# Design review of a minibinder against the head vertex assembly chaperone

The starting design was an 89-residue minibinder that laid its first two helices across its target, the head vertex assembly chaperone. All structures and effects on binding described here were computed, and none was tested by experiment.

Target sequence: MVMKSSEIHKKITEKREALIQNALNFVYEYLLKKTNDYNVTVSIPNEIIPSEIRSELVERLVKDGYGVSWSKSNDMYSSYSRLVVVINE

Starting design: SLPSRDELAREYQRLQRRAFALSRIAFREFPNNKAMKDVQDDILDGLEEVEAVFKRSDSEEANREIAAKLRRIAAHVERLEALLARAAQ

The predicted pose of the binder on its target:
């Protein structure tokens, strides 16, 4: 089977898109599970999200109407960044 | 006996790193596996609970609570590892 360069590029793009959609679904499900009338924020460790899609995940969440920011704590018990997602009004 | 605050912090960091590594694999390879998603949620909840206790106080009672919560997180991490091993067959 011969694969042209353009076909390989297409398959790479499709894999990345699927990964982005899976990440979005993970965030949506976590928001639905964790938020309520009193808690409009979730925090997801940045390191569990594949690094190649992090920027685009943020862009899509912002486009969806969410507030998105980063939070990092560098102390004796925590040394990771978090993706903070807020349900905007 | 009860570990020191520093030992508890190191164990927390170790479990956190392992949990993130396993979660990245689950996220990339088995994104629609409900059992894995449920365990990931339990791990995230546990990590937040432990962090909250770390911030609240440095007492023998707090350290005992942290140790107990870390044991629960460790069990969830082992569960996720087992699920990943089974799914990879």
């Amino acid at each position: 089977m011969v694969m042209k360069s353009s076909e390989i590029h297409k398959k790479i793009t499709e894999k990345r898109e699927a990964l982005i959609q899976n990440a979005l679904n993970f965030v949506y499900e976590y928001l639905l599970k964790k938020t309520n009338d009193y808690n409009v924020t979730v925090s997801i460790p940045n390191e569990i999200i594949p690094s190649e899609i992090r920027s685009e995940l943020v862009e899509r969440l912002v486009k969806d109407g969410y507030g998105v920011s980063w939070s990092k704590s560098n102390d004796m018990y925590s040394s990771y960044s978090r993706l903070v997602v807020v349900i905007n009004e | 006996s009860l570990p020191s605050r520093d030992e508890l912090a190191r164990e927390y960091q170790r479990l956190q790193r392992r949990a993130f590594a396993l979660s990245r694999i689950a996220f990339r390879e088995f994104p629609n596996n409900k059992a894995m998603k449920d365990v990931q949620d339990d791990i995230l909840d546990g990590l937040e609970e432990v962090e909250a206790v770390f911030k609240r106080s440095d007492s023998e009672e707090a350290n005992r609570e942290i140790a107990a919560k870390l044991r629960r997180i460790a069990a969830h991490v082992e569960r996720l590892e087992a699920l990943l091993a089974r799914a990879a067959q």

On the binder's first helix, Phe20 lay against target Pro45, Glu47, Ile48 and Tyr80, and Phe27 against target Asn22, Ala23, Phe26 and Pro50. The second helix set Leu44 on target Tyr30 and Pro45 and formed salt bridges to target Glu29, Lys33, Lys34 and Arg82. Binder Ala9, Tyr12 and Phe54 gathered around Tyr77 in a target loop. Each trial made one swap in the template, meaning the best design up to that point.

Trial 1. V53I, in the second helix, was predicted to be neutral. Neither valine nor the slightly larger isoleucine kept a steady contact with the target, so the extra methyl group apparently had nothing to contribute. The starting design remained the template.

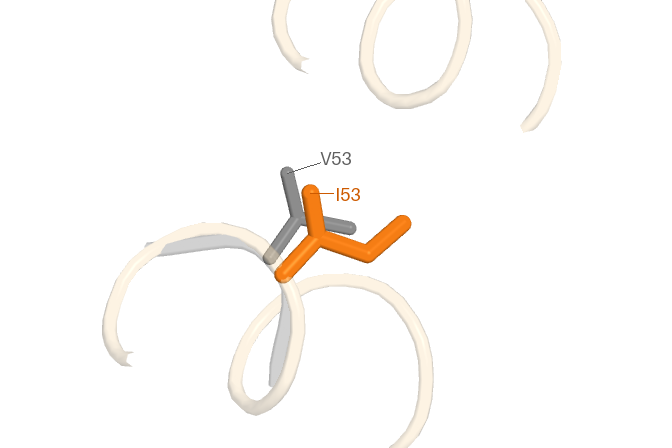
The V53I site, with the old side chain in gray and the new one in orange; target residues, blue in close-ups, are too distant to appear here. These views use one predicted model apiece and draw its polar contacts as dashes; the discussion ignores those that don't recur across predictions.

Trial 2. F27Y, in the first helix, was predicted to destabilize the complex severely. Phenylalanine had nestled among target Asn22, Ala23, Phe26 and Pro50, whereas the tyrosine variant could not be placed reliably on the target. This largely nonpolar pocket may have offered neither room nor a hydrogen-bond partner for the added hydroxyl. Phe27 stayed.

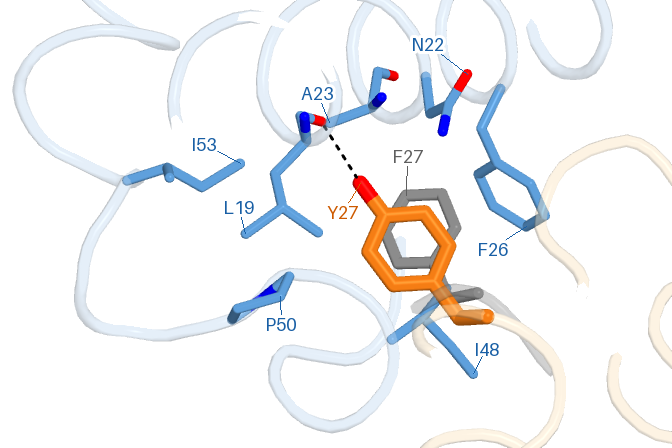
F27Y among target residues including Asn22, Ala23, Phe26, Ile48 and Pro50.

Trial 3. With D45E, in the second helix, predicted affinity was essentially unchanged. Aspartate had formed a salt bridge with target Lys34, while the longer glutamate only grazed that lysine and Tyr30. The bridge therefore seemed to matter little, and the swap was not adopted.

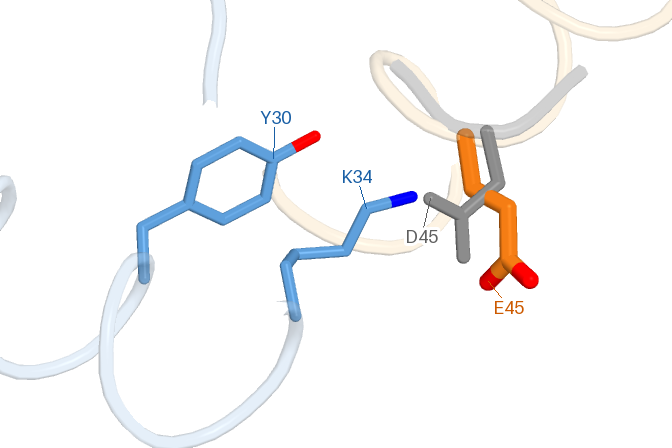
D45E beside target Tyr30 and Lys34.

Trial 4. Q16R, in the first helix, made the modelled interaction stronger. Both glutamine and arginine rested against target Tyr80, so no new contact accounted for the gain. One possibility is that arginine's flat, positively charged guanidinium group suited the aromatic ring better than a neutral amide did. Arg16 entered the template.

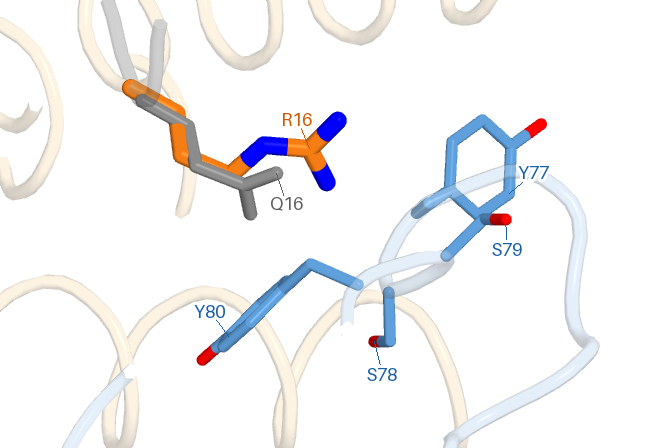
Q16R with the target loop residues Tyr77, Ser78, Ser79 and Tyr80.

Trial 5. F54L, in the second helix, was predicted to be deleterious. Leucine still met target Tyr77, as phenylalanine had, and binder Arg28 picked up a contact with target Pro50. A broad aromatic ring probably complemented the tyrosine better than a smaller, branched side chain could. The template kept Phe54.

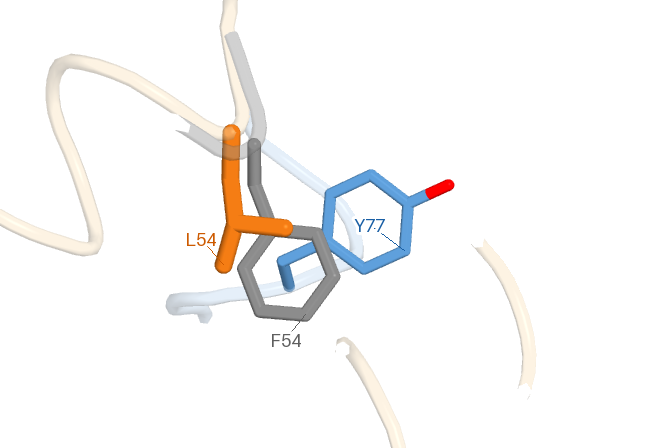
F54L next to target Tyr77.

Trial 6. Predicted affinity decreased sharply with E51F, in the second helix. In the template, glutamate lay against target Tyr80 and hydrogen-bonded to it, but phenylalanine merely brushed target Ser73 and Arg82. Binder Tyr12 also lost its packing against target Tyr77, and binder Gln13 its hydrogen bond to the backbone of target Met76. Replacing a polar partner with a bulky ring may have disturbed the fit along this whole loop. Glu51 was retained.

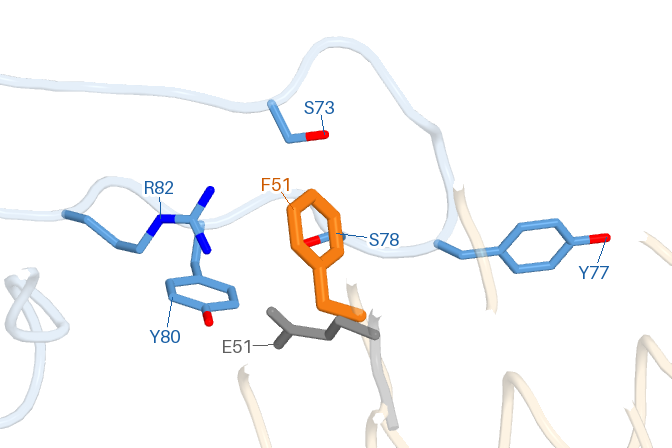
E51F with target Ser73, Tyr77, Ser78, Tyr80 and Arg82.

Trial 7. F20K, in the first helix, made the modelled interaction far weaker. Phenylalanine had covered target Pro45, Glu47, Ile48 and Tyr80, and with lysine no dependable arrangement of the complex emerged. Although Glu47 offered an opposite charge, losing the ring and burying an amine on a mostly nonpolar patch probably cost much more. The swap was discarded.

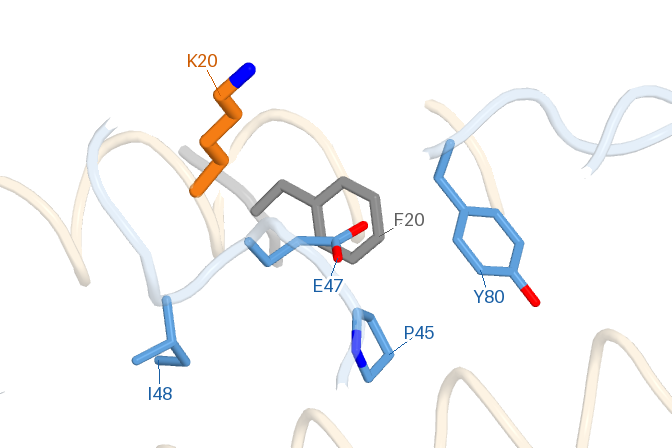
F20K facing target Pro45, Glu47, Ile48 and Tyr80.

Trial 8. F20R, at the same position, was predicted to be strongly deleterious. The ring's contacts with target Pro45, Glu47, Ile48 and Tyr80 again gave way to an uncertain placement of the binder. Even a planar charged group did not substitute for phenylalanine, which suggested that the patch needed a hydrophobic partner. Phe20 stayed.

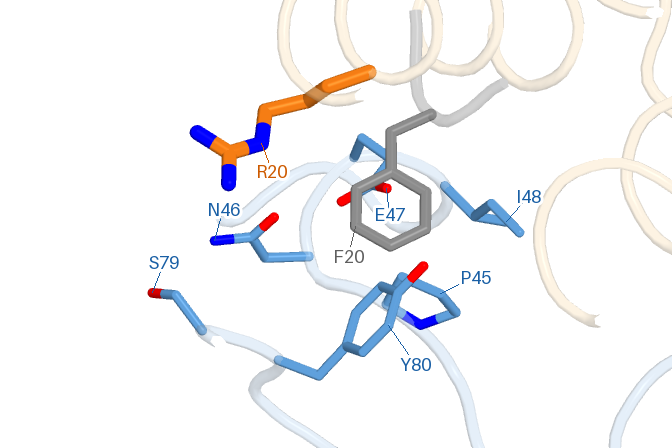
F20R surrounded by target Pro45, Asn46, Glu47, Ile48, Ser79 and Tyr80.

Trial 9. E48S, in the second helix, was predicted to destabilize the complex. Glutamate had only skimmed target Tyr30 and Ser43, and serine made no lasting contact. The hydrogen bond from binder Gln13 to the backbone of target Met76 also disappeared. These small changes did not clearly explain the result, though side-chain reach may have mattered. The template was unchanged.

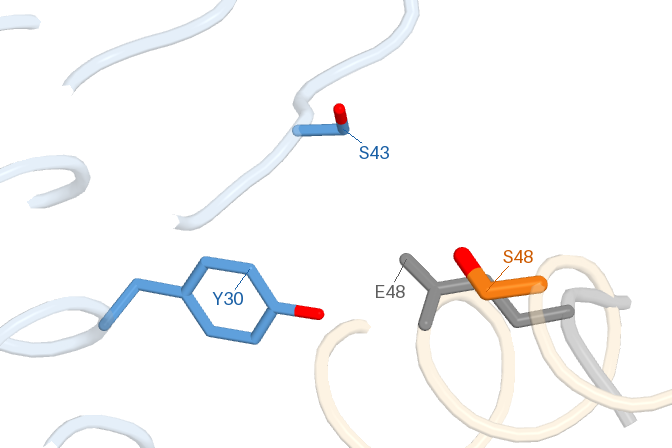
E48S near target Tyr30 and Ser43.

Trial 10. Q13Y, in the first helix, left the modelled interaction about as strong as before. Tyrosine hydrogen-bonded to the backbone of target Met76 just as glutamine had, and its ring brought no evident advantage. Gln13 was kept.

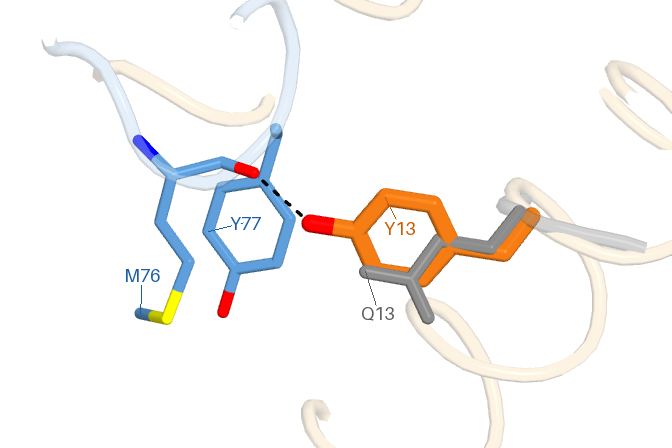
Q13Y alongside target Met76 and Tyr77.

Trial 11. With D41F, in the second helix, predicted affinity increased greatly. Aspartate had touched target Tyr30 and Lys33 and formed a salt bridge with the lysine. Phenylalanine gave up that bridge but spread across Phe26, Glu29, Tyr30 and Lys33 on the target helix. Binder Lys37 also settled against target Phe26 and Glu29, and binder Arg28 against target Pro50, while binder Gln13 lost its bond to the Met76 backbone. The target's two rings and the aliphatic stems of its charged residues probably formed a hydrophobic surface that aspartate had left underused. Phe41 joined Arg16 in the template.

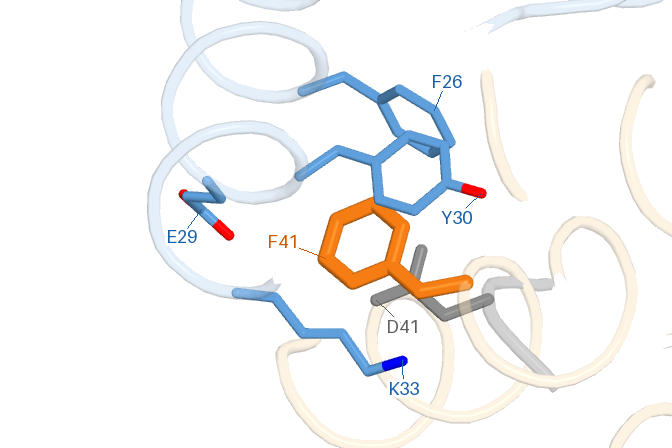
D41F against the target helix at Phe26, Glu29, Tyr30 and Lys33.

Trial 12. A9L, in the first helix, was predicted to be neutral. Leucine kept alanine's contact with target Tyr77 and also reached Met76. Binder Glu51 gained a contact with target Tyr77 but lost its salt bridge to Arg82, and binder Lys55 gained a hydrogen bond to target Ser78. These shifts may have offset one another. Ala9 remained.

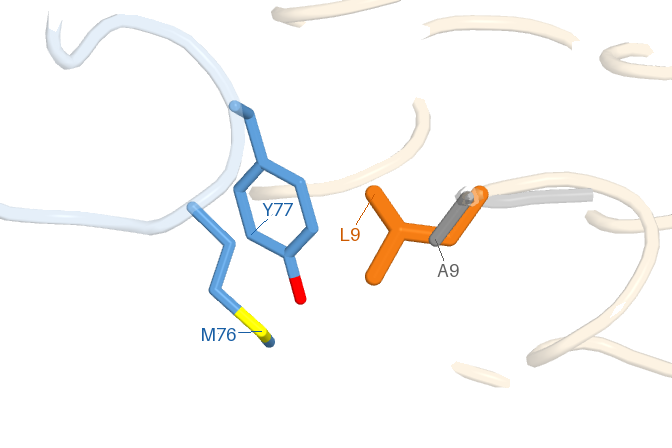
A9L beside target Met76 and Tyr77.

Trial 13. K55R, in the second helix, was predicted neither to stabilize nor to destabilize the complex. Lysine had scarcely reached target Asp75, whereas arginine formed a salt bridge with it and a hydrogen bond to target Ser78. Such polar contacts often do little more than replace interactions with water, which may have been the case here. The swap was not carried forward.

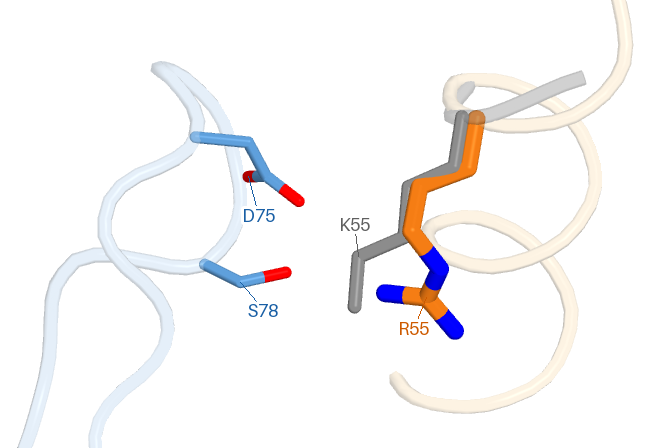
K55R with target Asp75 and Ser78.

Trial 14. Predicted affinity held steady with D45H, in the second helix. In this template, aspartate leaned on target Tyr30, hydrogen-bonded to it and paired with target Lys33 and Lys34. Histidine made only a hydrogen bond from its own backbone to Tyr30, while binder Gln13 regained its bond to the backbone of target Met76. As with D45E, the aspartate's salt bridges appeared dispensable. The template did not change.

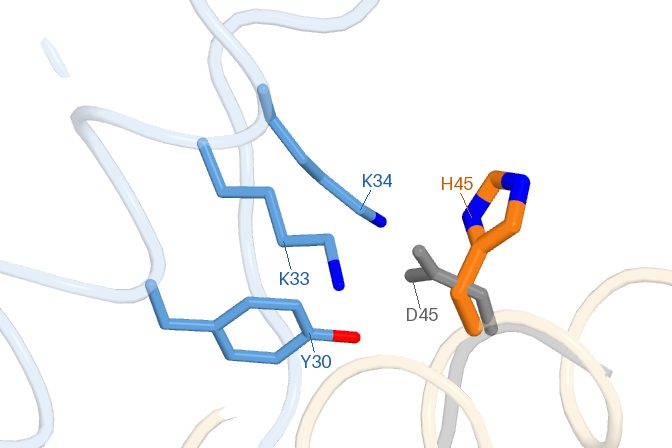
D45H near target Tyr30, Lys33 and Lys34.

Trial 15. K55N, in the second helix, made no appreciable difference to the modelled interaction. Asparagine turned lysine's glancing contact with target Asp75 into a hydrogen bond. Binder Tyr12 meanwhile exchanged its bond to the backbone of target Tyr77 for a hydrogen bond and packing with Ser78. Closer polar contact with Asp75 again seemed to add little, and Lys55 stayed.

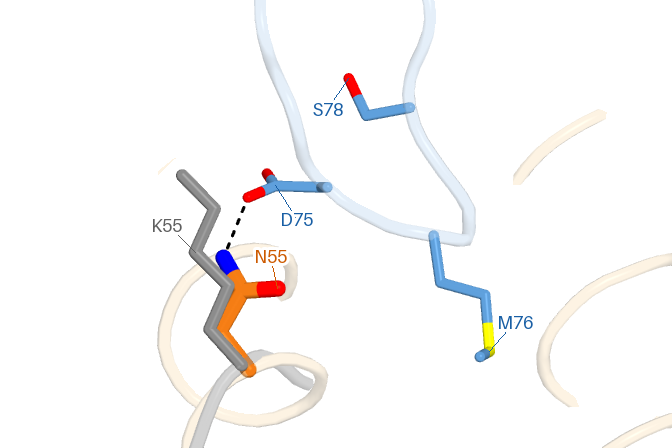
K55N with target Asp75, Met76 and Ser78.

Trial 16. D42E, in the second helix, was predicted to have a neutral effect. Both acids formed a salt bridge with target Lys33, whose flexible side chain could presumably accommodate either length. Asp42 was retained.

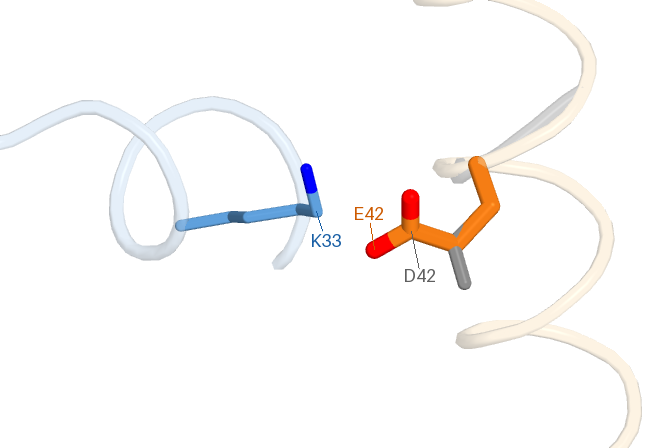
D42E next to target Lys33.

Trial 17. After E48Q, in the second helix, predicted affinity was about the same. Glutamate by now formed a salt bridge with target Lys34, and glutamine instead hydrogen-bonded to the backbone of target Ser43. Together with the loss seen for serine, this suggested that length mattered more than charge, although the two swaps were made in different templates. Glu48 remained.

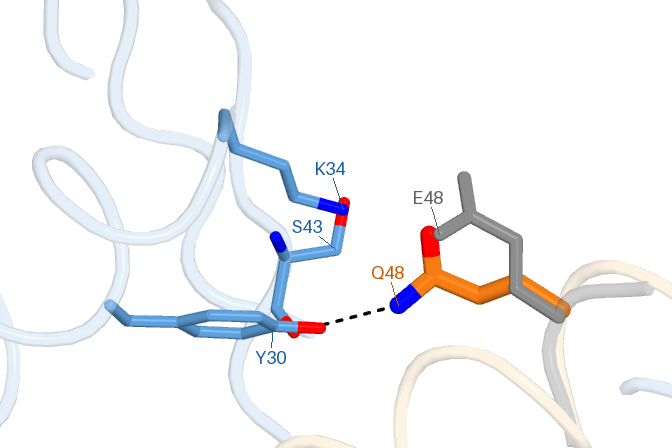
E48Q among target Tyr30, Lys34 and Ser43.

Trial 18. Q13F, in the first helix, left the modelled interaction neither stronger nor weaker. Glutamine had only a marginal contact with target Met76, while phenylalanine lay against both Met76 and Tyr77. As with A9L, binder Glu51 gained a contact with target Tyr77 and lost its bridge to Arg82, so added bulk near this loop may simply have traded one interaction for another. The swap was set aside.

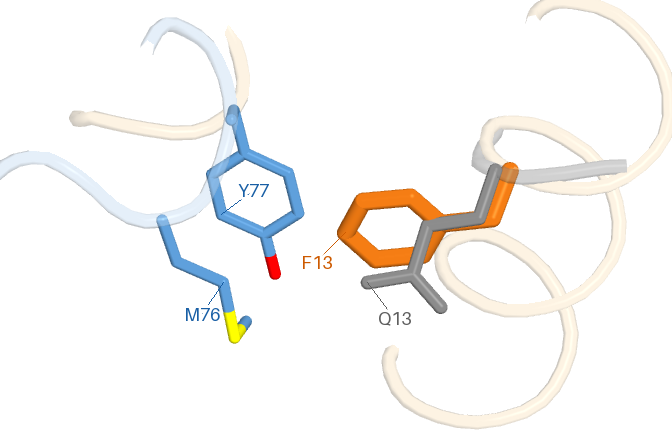
Q13F facing target Met76 and Tyr77.

Trial 19. D42R, in the second helix, was predicted to be neutral. The salt bridge from aspartate to target Lys33 was lost, and arginine made only slight contact with that lysine. Tolerance of both glutamate and a full charge reversal implied that this position contributed little. The template kept Asp42.

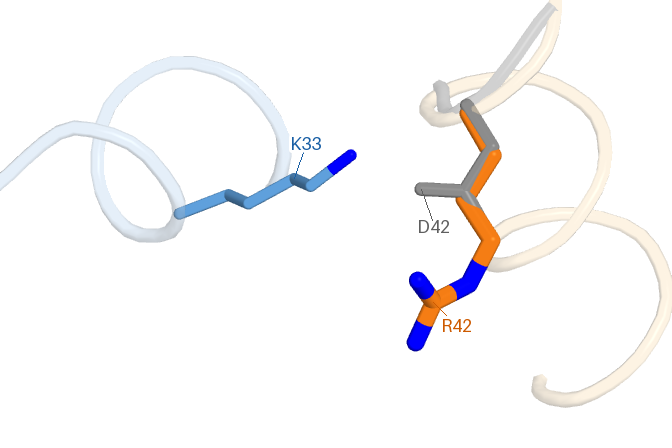
D42R beside target Lys33.

The best design overall was the template from trial 11, which carried Q16R and D41F. Its predicted interaction was far stronger than that of the starting design, and its interface was modelled with confidence.

Final design: SLPSRDELAREYQRLRRRAFALSRIAFREFPNNKAMKDVQFDILDGLEEVEAVFKRSDSEEANREIAAKLRRIAAHVERLEALLARAAQ

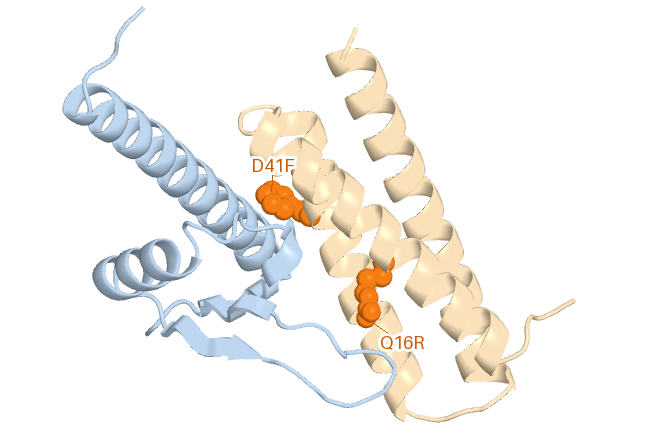
The final complex, with the target in pale blue, the binder in pale orange and the side chains changed by Q16R and D41F as orange spheres.

The predictions favored a binder that covered this target's nonpolar patches with aromatic side chains. Binder Phe20 belonged over target Pro45, Ile48 and Tyr80, binder Phe27 between target Ala23, Phe26 and Pro50, and binder Phe41 on the helical face around target Phe26 and Tyr30. At the target loop, they preferred phenylalanine to leucine at binder position 54, against Tyr77, and they favored Arg16 and a hydrogen-bonding Glu51 as partners for target Tyr80. Binder position 48 appeared to need a long polar side chain, charged or not.

The changes to avoid were a positive charge at binder position 20, a ring hydroxyl at 27 and a bulky nonpolar ring at 51, followed by smaller side chains at 48 and 54. The swaps tried at binder positions 9, 13, 42, 45, 53 and 55 were tolerated without gain. Adding or removing salt bridges at 42, 45 and 55 did little to predicted affinity, which responded most to how well the binder fitted the target's hydrophobic and aromatic surfaces.